# A minibinder against the chi subunit of DNA polymerase III

The binder covered a patch on the chi subunit of bacterial DNA polymerase III where a helical tryptophan and a loop phenylalanine lay among prolines, small residues and polar groups. The binder itself was a helical protein of 75 residues. All structures and binding effects described here were computed, and none was measured.

Target sequence: MKLDFWQYTHDPVEKVVALIAKRTLGEGERVLVVSDNADQRAAIARALWQAGPESFLANGEADAPGADAQPILLSAELSAANGASHLILADGTFRNAEGFARVFLLFPPDRAPDARQAWRAQDGRESVERAYFAQEDGRWVKKG

Starting binder sequence: SILKEFEKYPIAYALSLAAYLIAEGFSDQESFSDEEILEIADFMRDFFKDVDENGDENPELSLAERVAKAFVRSR

Predicted starting complex, target first:
Amino acid sequence: MKLDFWQYTHDPVEKVVALIAKRTLGEGERVLVVSDNADQRAAIARALWQAGPESFLANGEADAPGADAQPILLSAELSAANGASHLILADGTFRNAEGFARVFLLFPPDRAPDARQAWRAQDGRESVERAYFAQEDGRWVKKG
Amino acid sequence: SILKEFEKYPIAYALSLAAYLIAEGFSDQESFSDEEILEIADFMRDFFKDVDENGDENPELSLAERVAKAFVRSR
């Protein structure tokens, strides 16, 4: 499992989700986006639809009809009803998520202490590869 | 291309547009029936085919907005 820590500063989190989801769908993979905040999930859904003139990032809530068919699923829970291999933790809260090929923890600077705690909690886990990225001048830079 | 992605997920795209229509106020419905979802899917297939052949008339609008407005007008 790859576990990526993405600290956003310039873009709102919903734009970061759209960036990752667009790349992931381009690779032929499905996405689960998790947030406990229903208003945030609604903002993410809107950003996915409006990611660009050429983008059409289809998405839906996990409790809506057709959830199993969605390429991007939005949920408060870690339920990949669409068979997603890629998880985006969009609300800054780390969740221990087994069964995903890739996990992205998106967090703002004021959640960095919690992100560091989640990073250290992976120490000694051979099955987990970690990377840390921070946004500098609108670009994503690998920090560790 | 968009038409290629639609061929993979036609019902998911139609359901997603239905949700967008409701959330953005293009529809008063709380949900769409299975028949209505298939109608939306058929419309989107034709729309995506036209967009691929004719180009983008308004590059500042998202594809979702263009599809939603065209669908509402076609009803």
């Amino acid at each position: 499992m790859k576990l990526d820590f993405w600290q956003y500063t310039h873009d709102p989190v919903e734009k970061v989700v759209a960036l990752i989801a667009k790349r992931t769908l381009g690779e032929g993979e499905r996405v689960l986006v998790v947030s406990d905040n229903a208003d945030q999930r609604a903002a993410i859904a809107r950003a996915l639809w409006q990611a660009g003139p050429e983008s059409f990032l289809a998405n839906g809530e996990a409790d809506a009809p057709g959830a199993d068919a969605q390429p991007i699923l939005l949920s408060a829970e870690l339920s990949a009803a669409n068979g997603a291999s890629h998880l985006i933790l969009a609300d800054g809260t780390f969740r221990n998520a087994e069964g995903f090929a890739r996990v992205f923890l998106l967090f703002p600077p004021d959640r960095a202490p919690d992100a560091r705690q989640a990073w250290r909690a992976q120490d000694g886990r051979e099955s987990v590869e970690r990377a840390y990225f921070a946004q500098e001048d609108g670009r994503w830079v690998k920090k560790g | 291309s968009i038409l290629k992605e639609f061929e993979k997920y036609p019902i998911a795209y139609a359901l997603s547009l239905a949700a967008y229509l409701i959330a953005e106020g293009f529809s008063d419905q709380e949900s769409f029936s299975d028949e209505e979802i298939l109608e939306i899917a058929d419309f989107m297939r034709d729309f995506f085919k036209d967009v691929d052949e004719n180009g983008d008339e308004n590059p500042e609008l998202s594809l979702a907005e263009r599809v939603a407005k065209a669908f509402v007008r076609s009803r």

Each variant was made from, and compared with, the best design so far, called the template.

## L61K+R66F

Binder Leu61, in a loop, grazed target Pro53, and binder Arg66 in helix 4 hydrogen-bonded to that proline's backbone. Under the L61K+R66F variant, interaction with the target was predicted to be disfavoured. Neither new residue kept a steady contact, and the binder shifted. Phenylalanine's side chain cannot donate the hydrogen bond, a plausible cause, although the swaps were not separated.

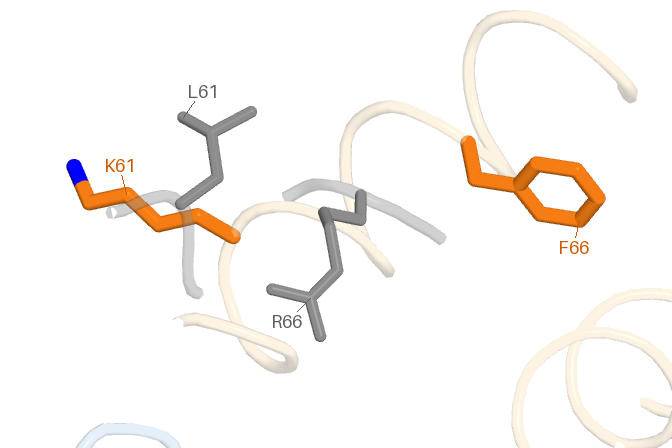
L61K+R66F, with the old binder laid onto the new pose, old side chains gray and new ones orange; target residues, otherwise blue, are too distant to be drawn. Only one of the repeated predictions is pictured each time, with dashes for its possible hydrogen bonds; the discussion ignores those that don't recur across predictions.

## A12Y+L15N

In binder helix 2, Ala12 rested against target Ala69 and Gln70, while Leu15 skimmed target Pro65, Gly66 and Gln70. Incorporating A12Y+L15N was predicted to reduce affinity sharply. No reliable bound arrangement emerged. Tyrosine may have been too large for the alanine's space, and asparagine, a poor helix former, may have added to the cost.

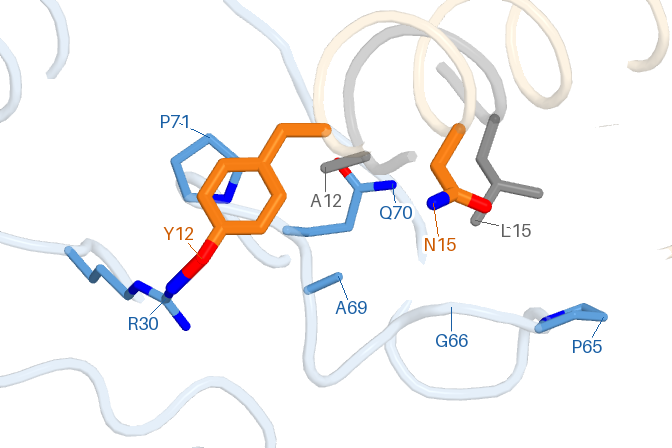
A12Y+L15N with target Arg30, Pro65, Gly66, Ala69, Gln70 and Pro71.

## S16K

Binder Ser16, in helix 2, lay against target Trp49 and Ala58 and hydrogen-bonded to target Gln70 and the Asn59 backbone. With S16K, the modelled hold on the target loosened greatly, and the binder could not be placed with confidence. A long, charged lysine probably could not fit where a small hydroxyl had found close partners.

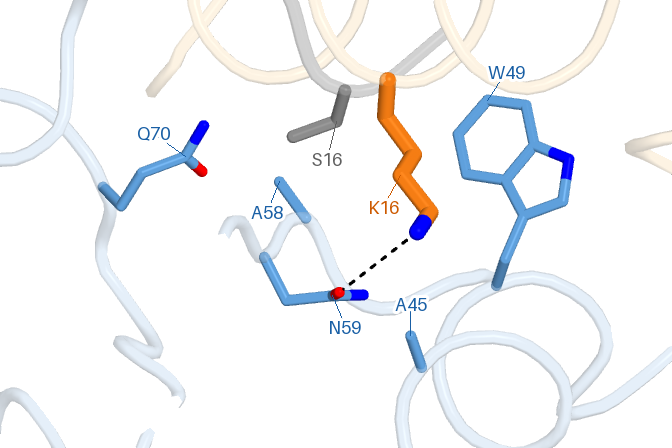
S16K with target Ala45, Trp49, Ala58, Asn59 and Gln70.

## E5L+Y13H

Binder Glu5, in helix 1, had no lasting target contact. Binder Tyr13, in helix 2, leaned on target Phe56 and Ala58 and hydrogen-bonded to the Phe56 backbone. Our model suggested that E5L+Y13H severely hindered recognition of the target, leaving the complex ill defined. The smaller, more polar histidine may have covered this nonpolar spot poorly, though E5L could have contributed.

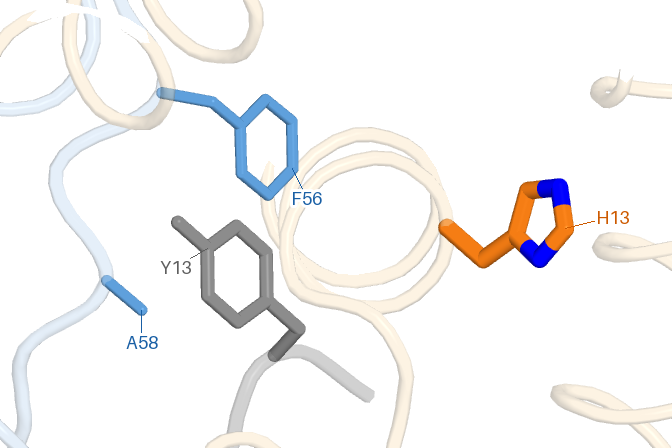
Y13H laid onto the earlier pose, beside target Phe56 and Ala58.

## R66Q

This swap changed only binder Arg66, the hydrogen-bond donor to the backbone of target Pro53. Under the R66Q variant, interaction was predicted to be strongly disfavoured, and no dependable pose was found. Glutamine can also donate a hydrogen bond, but it is shorter and uncharged, and perhaps could not secure the contact in this template.

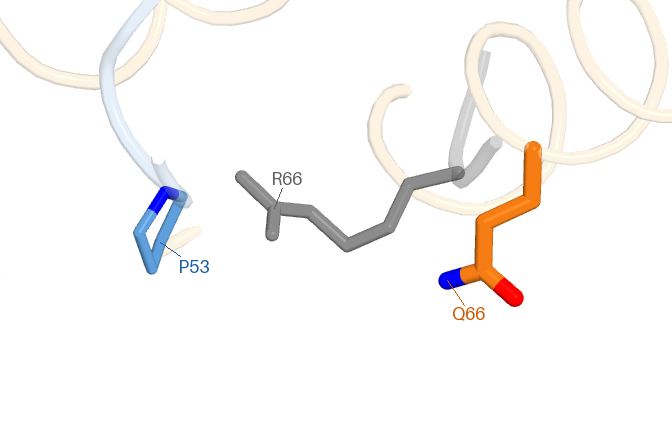
R66Q laid onto the earlier pose, beside target Pro53.

## Y13H+E60G

Binder Tyr13, which lay on target Phe56 and Ala58, was swapped along with binder Glu60, a loop residue without a steady partner. Incorporating Y13H+E60G was expected to reduce affinity greatly. The binder's placement was uncertain. Both pairs containing His13 had now fared badly, which cast suspicion on histidine without isolating it.

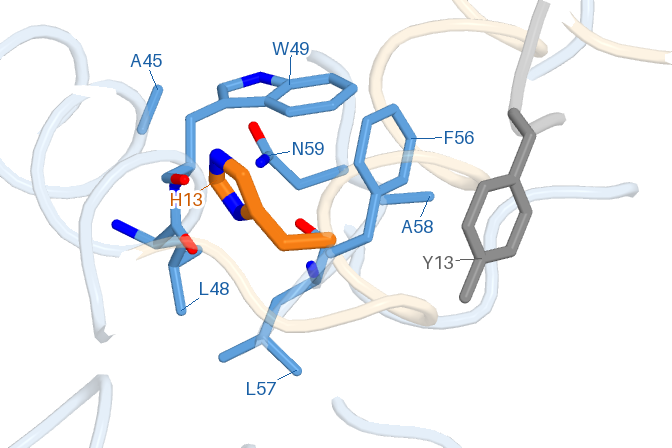
Y13H laid onto the earlier pose, among target residues including Trp49, Phe56 and Ala58.

## A12Y+L61V

Binder Ala12 sat against target Ala69 and Gln70, and binder Leu61 only brushed target Pro53. With A12Y+L61V, the computed hold loosened markedly, and no convincing complex formed. Crowding by Tyr12 was the simplest explanation common to this variant and A12Y+L15N.

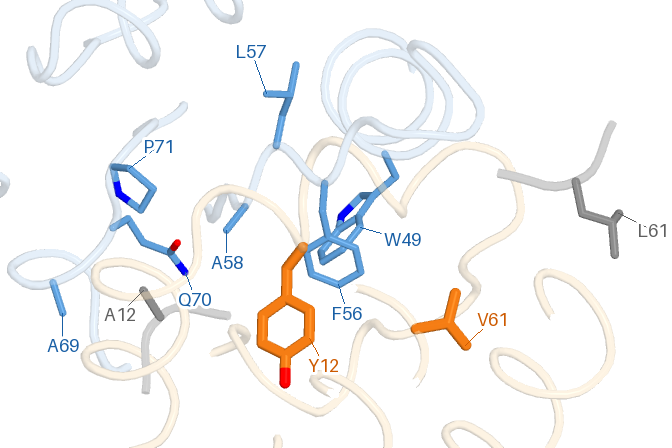
A12Y+L61V laid onto the earlier pose, with target residues including Ala69, Gln70 and Pro71.

## A19D

Binder Ala19, about one turn along helix 2 from Ser16, made no steady contact with the target. Our model suggested that A19D greatly enhanced recognition, and this variant became the template. Binder Asp19 and Ala23 now lay against target Trp49. Binder Ser16 exchanged its packing on Trp49 for a hydrogen bond and met target Phe56, while binder Met44 lost touch with Phe56. Aspartate formed no salt bridge to the target, so the benefit probably came from better seating of helix 2 around the tryptophan.

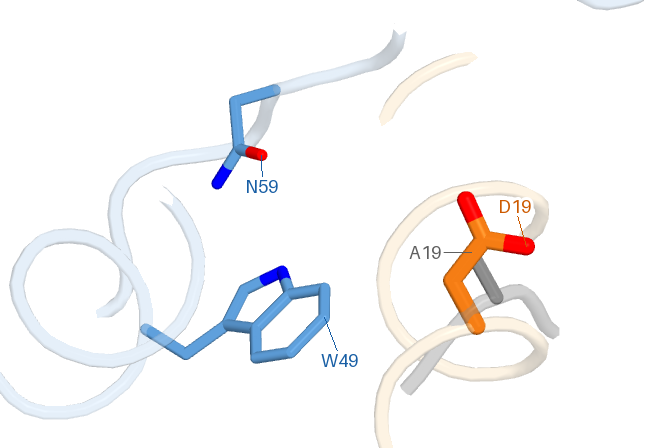
A19D with target Trp49 and Asn59.

## R66Q on the Asp19 template

Binder Arg66 still hydrogen-bonded to the backbone of target Pro53. Under the R66Q variant, interaction was predicted to be disfavoured. Gln66 found no steady partner. Binder Asp19 left target Trp49, and binder Leu63 left target Phe56, although binder Met44 regained that ring. The lost bond had likely helped to steady the wider interface.

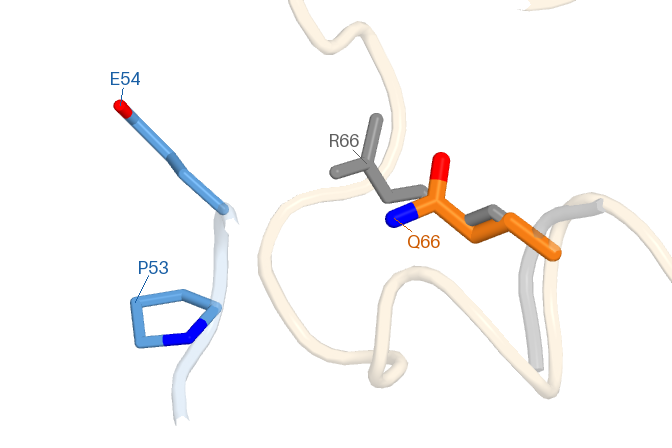
R66Q with target Pro53 and Glu54.

## S31A+V51Y

Neither binder Ser31, in a loop, nor binder Val51, in helix 3, touched the target consistently. Incorporating S31A+V51Y was predicted to reduce affinity. Tyr51 gained a hydrogen bond to target Glu54, and Ala31 stayed out of contact, so the contacts did not explain the decline.

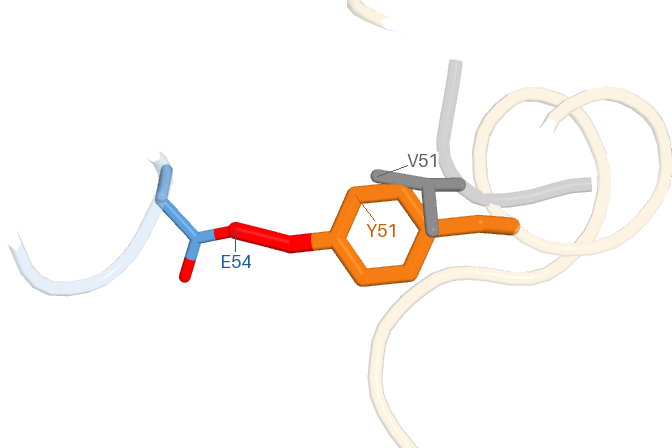
V51Y with target Glu54.

## S62H+A64W

Binder Ser62, in a loop, lightly touched target Gln50, and binder Ala64 in helix 4 nestled against target Trp49 and Phe56. With S62H+A64W, the modelled hold loosened greatly. Both larger residues packed against the same partners, but binder Arg66 lost its bond to target Pro53, and binder Leu17 and Leu63 parted from target Phe56 and Ser55, respectively. The added bulk may have propped these neighbours away from the surface.

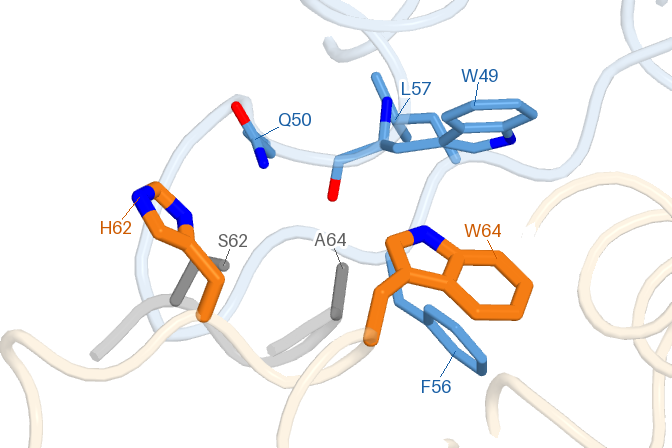
S62H+A64W with target Trp49, Gln50, Phe56 and Leu57.

## Y13F+E53A

Binder Tyr13 contacted target Phe56 and Ala58 and hydrogen-bonded to the Phe56 backbone, whereas binder Glu53 in helix 3 had no regular partner. Our model suggested that Y13F+E53A enhanced recognition, and both swaps entered the template. Phe13 kept the packing without the hydrogen bond. The backbone of binder Ala12 gained a bond to target Gln70, while binder Leu63 left target Phe56. A nonpolar ring seemed to matter more than the hydroxyl, which is costly to strip of water, but E53A may have shared in the gain.

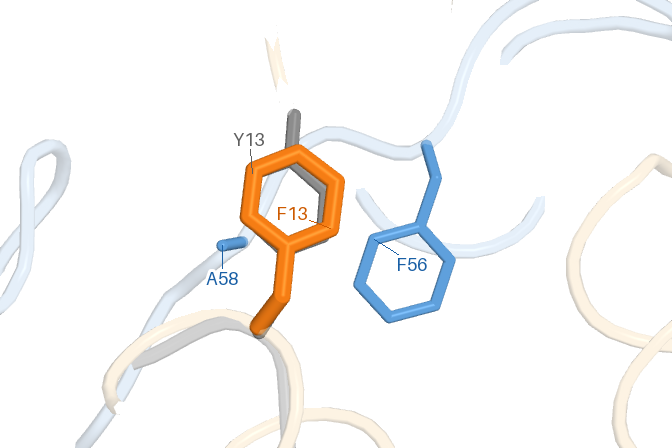
Y13F with target Phe56 and Ala58.

## F13Y+V51Y

Binder Phe13 rested on target Phe56 and Ala58, and binder Val51 had no stable contact. Under the F13Y+V51Y variant, interaction was predicted to be strongly disfavoured. Tyr13 restored its bond to the target backbone, and Tyr51 both touched and hydrogen-bonded to target Glu54. These gains did not account for the result, though the new bonds may not have repaid the cost of desolvation.

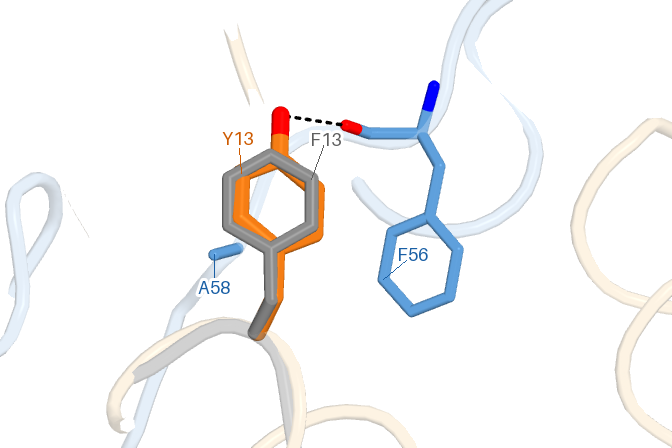
F13Y with target Phe56 and Ala58.

## Y9I+S16H

Binder Tyr9, in a loop, lay on target Pro71. Binder Ser16 fitted against target Phe56 and Ala58, hydrogen-bonding to target Trp49 and the Asn59 backbone. Incorporating Y9I+S16H was predicted to reduce affinity severely, and no trustworthy pose remained. As with lysine, position 16 seemed to lack room for a larger residue, although removing the Tyr9 ring may also have mattered.

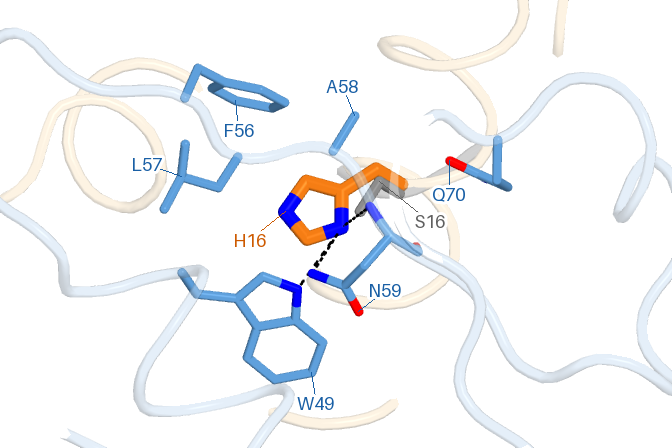
S16H with target Trp49, Phe56, Leu57, Ala58, Asn59 and Gln70.

## M44W

In this template, binder Met44 in helix 3 touched target Phe56. With M44W, the computed hold loosened. Trp44 kept that contact, and binder Ile2 and Tyr20 reached target Phe56 and Gln50, respectively. However, binder Ala12 and Ser16 lost their hydrogen bonds to target Gln70 and Trp49, and binder Leu17 left Phe56. The rigid indole probably disturbed the seating of helix 2.

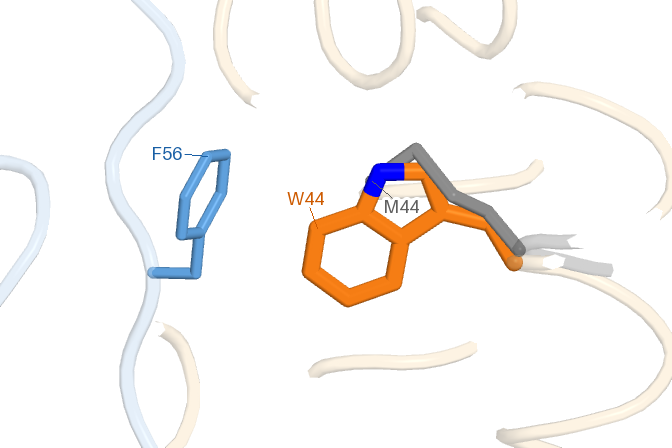
M44W with target Phe56.

## A12S+L15H

Binder Ala12 touched target Gln70 and bonded to it through its own backbone, while binder Leu15 just reached target Pro65, Gly66 and Gln70. Our model suggested that A12S+L15H did not appreciably affect recognition, and the template was retained. Ser12 added a hydrogen bond to the backbone of target Ala69, and His15 settled on target Pro65. This region apparently tolerated a small polar residue at position 12.

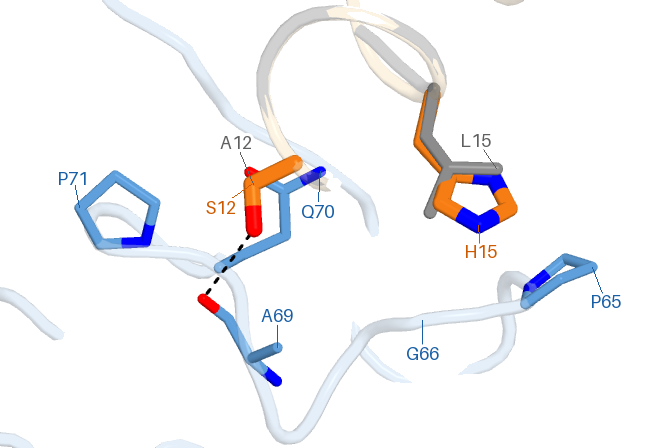
A12S+L15H with target Pro65, Gly66, Ala69, Gln70 and Pro71.

## D56P+R66Q

Binder Asp56, in a loop, grazed target Pro53, whose backbone accepted a hydrogen bond from binder Arg66. Under the D56P+R66Q variant, interaction was predicted to be favoured, and both swaps were carried forward. Binder Pro56 lay against target Glu54, and Gln66 now made the bond to Pro53. Binder Ala12, Phe48 and Leu63 gained packing with target Ala69, Phe56 and Pro53, respectively. Since R66Q alone had fared poorly on earlier templates, proline may have stiffened the loop in a shape that brought glutamine within reach, though D56P was never tested alone.

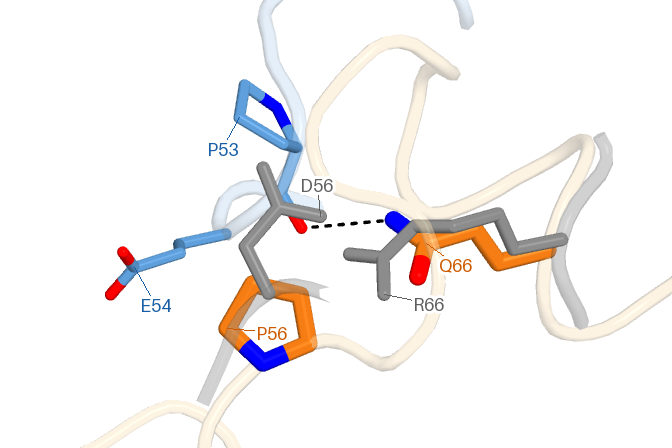
D56P+R66Q with target Pro53 and Glu54.

## F48W

Binder Phe48, in helix 3, lay against target Phe56. Incorporating F48W was expected to reduce affinity sharply. Trp48 held no steady contact, binder Leu17 left Phe56, and binder Ala12 lost its packing on target Ala69 and its bond to target Gln70. The larger ring probably did not fit and displaced helix 2.

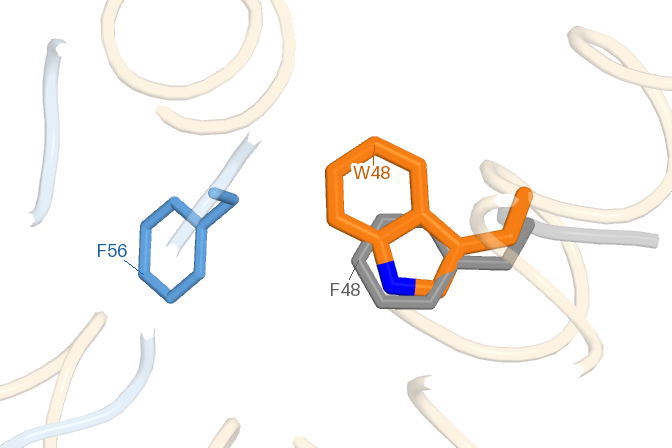
F48W with target Phe56.

## The final design

The best design was the D56P+R66Q variant, which differed from the start by Y13F+A19D+E53A+D56P+R66Q. It was predicted to bind far better than the starting binder, and its interface was modelled with confidence.

Final binder sequence: SILKEFEKYPIAFALSLADYLIAEGFSDQESFSDEEILEIADFMRDFFKDVDANGPENPELSLAEQVAKAFVRSR

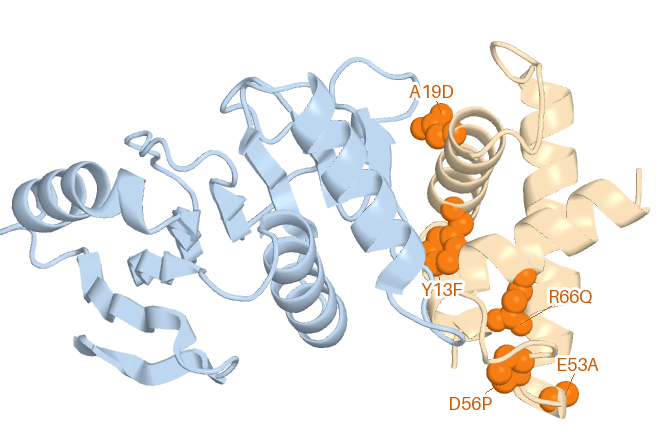
The final complex, with the target pale blue, the binder pale orange and the side chains that differ from the start as orange spheres.

## What the target wanted from a binder

The predictions favoured a close fit around target Trp49 and Phe56, carried mainly by binder helix 2. On that helix they preferred a small residue at position 12, a nonpolar aromatic ring at 13, serine at 16 and aspartate at 19. Binder Leu17 added packing on Phe56, as binder Tyr20 and Ala23 did on Trp49.

Beyond that helix, they favoured keeping binder Met44, Phe48 and Ala64 against target Phe56, together with a hydrogen bond from binder position 66 to the backbone of target Pro53. Arginine supplied that bond, whereas glutamine did so only in the variant that also carried binder Pro56.

The main thing to avoid was added bulk. Variants with tyrosine at binder position 12 or 51, lysine or histidine at 16, or tryptophan at 44, 48 or 64 were all predicted to bind less well, as were those with histidine at 13 or phenylalanine at 66, although several of these swaps were seen only in pairs. Extra hydrogen bonds did not guarantee a gain, and the predictions generally favoured leaving helix 2 snugly seated.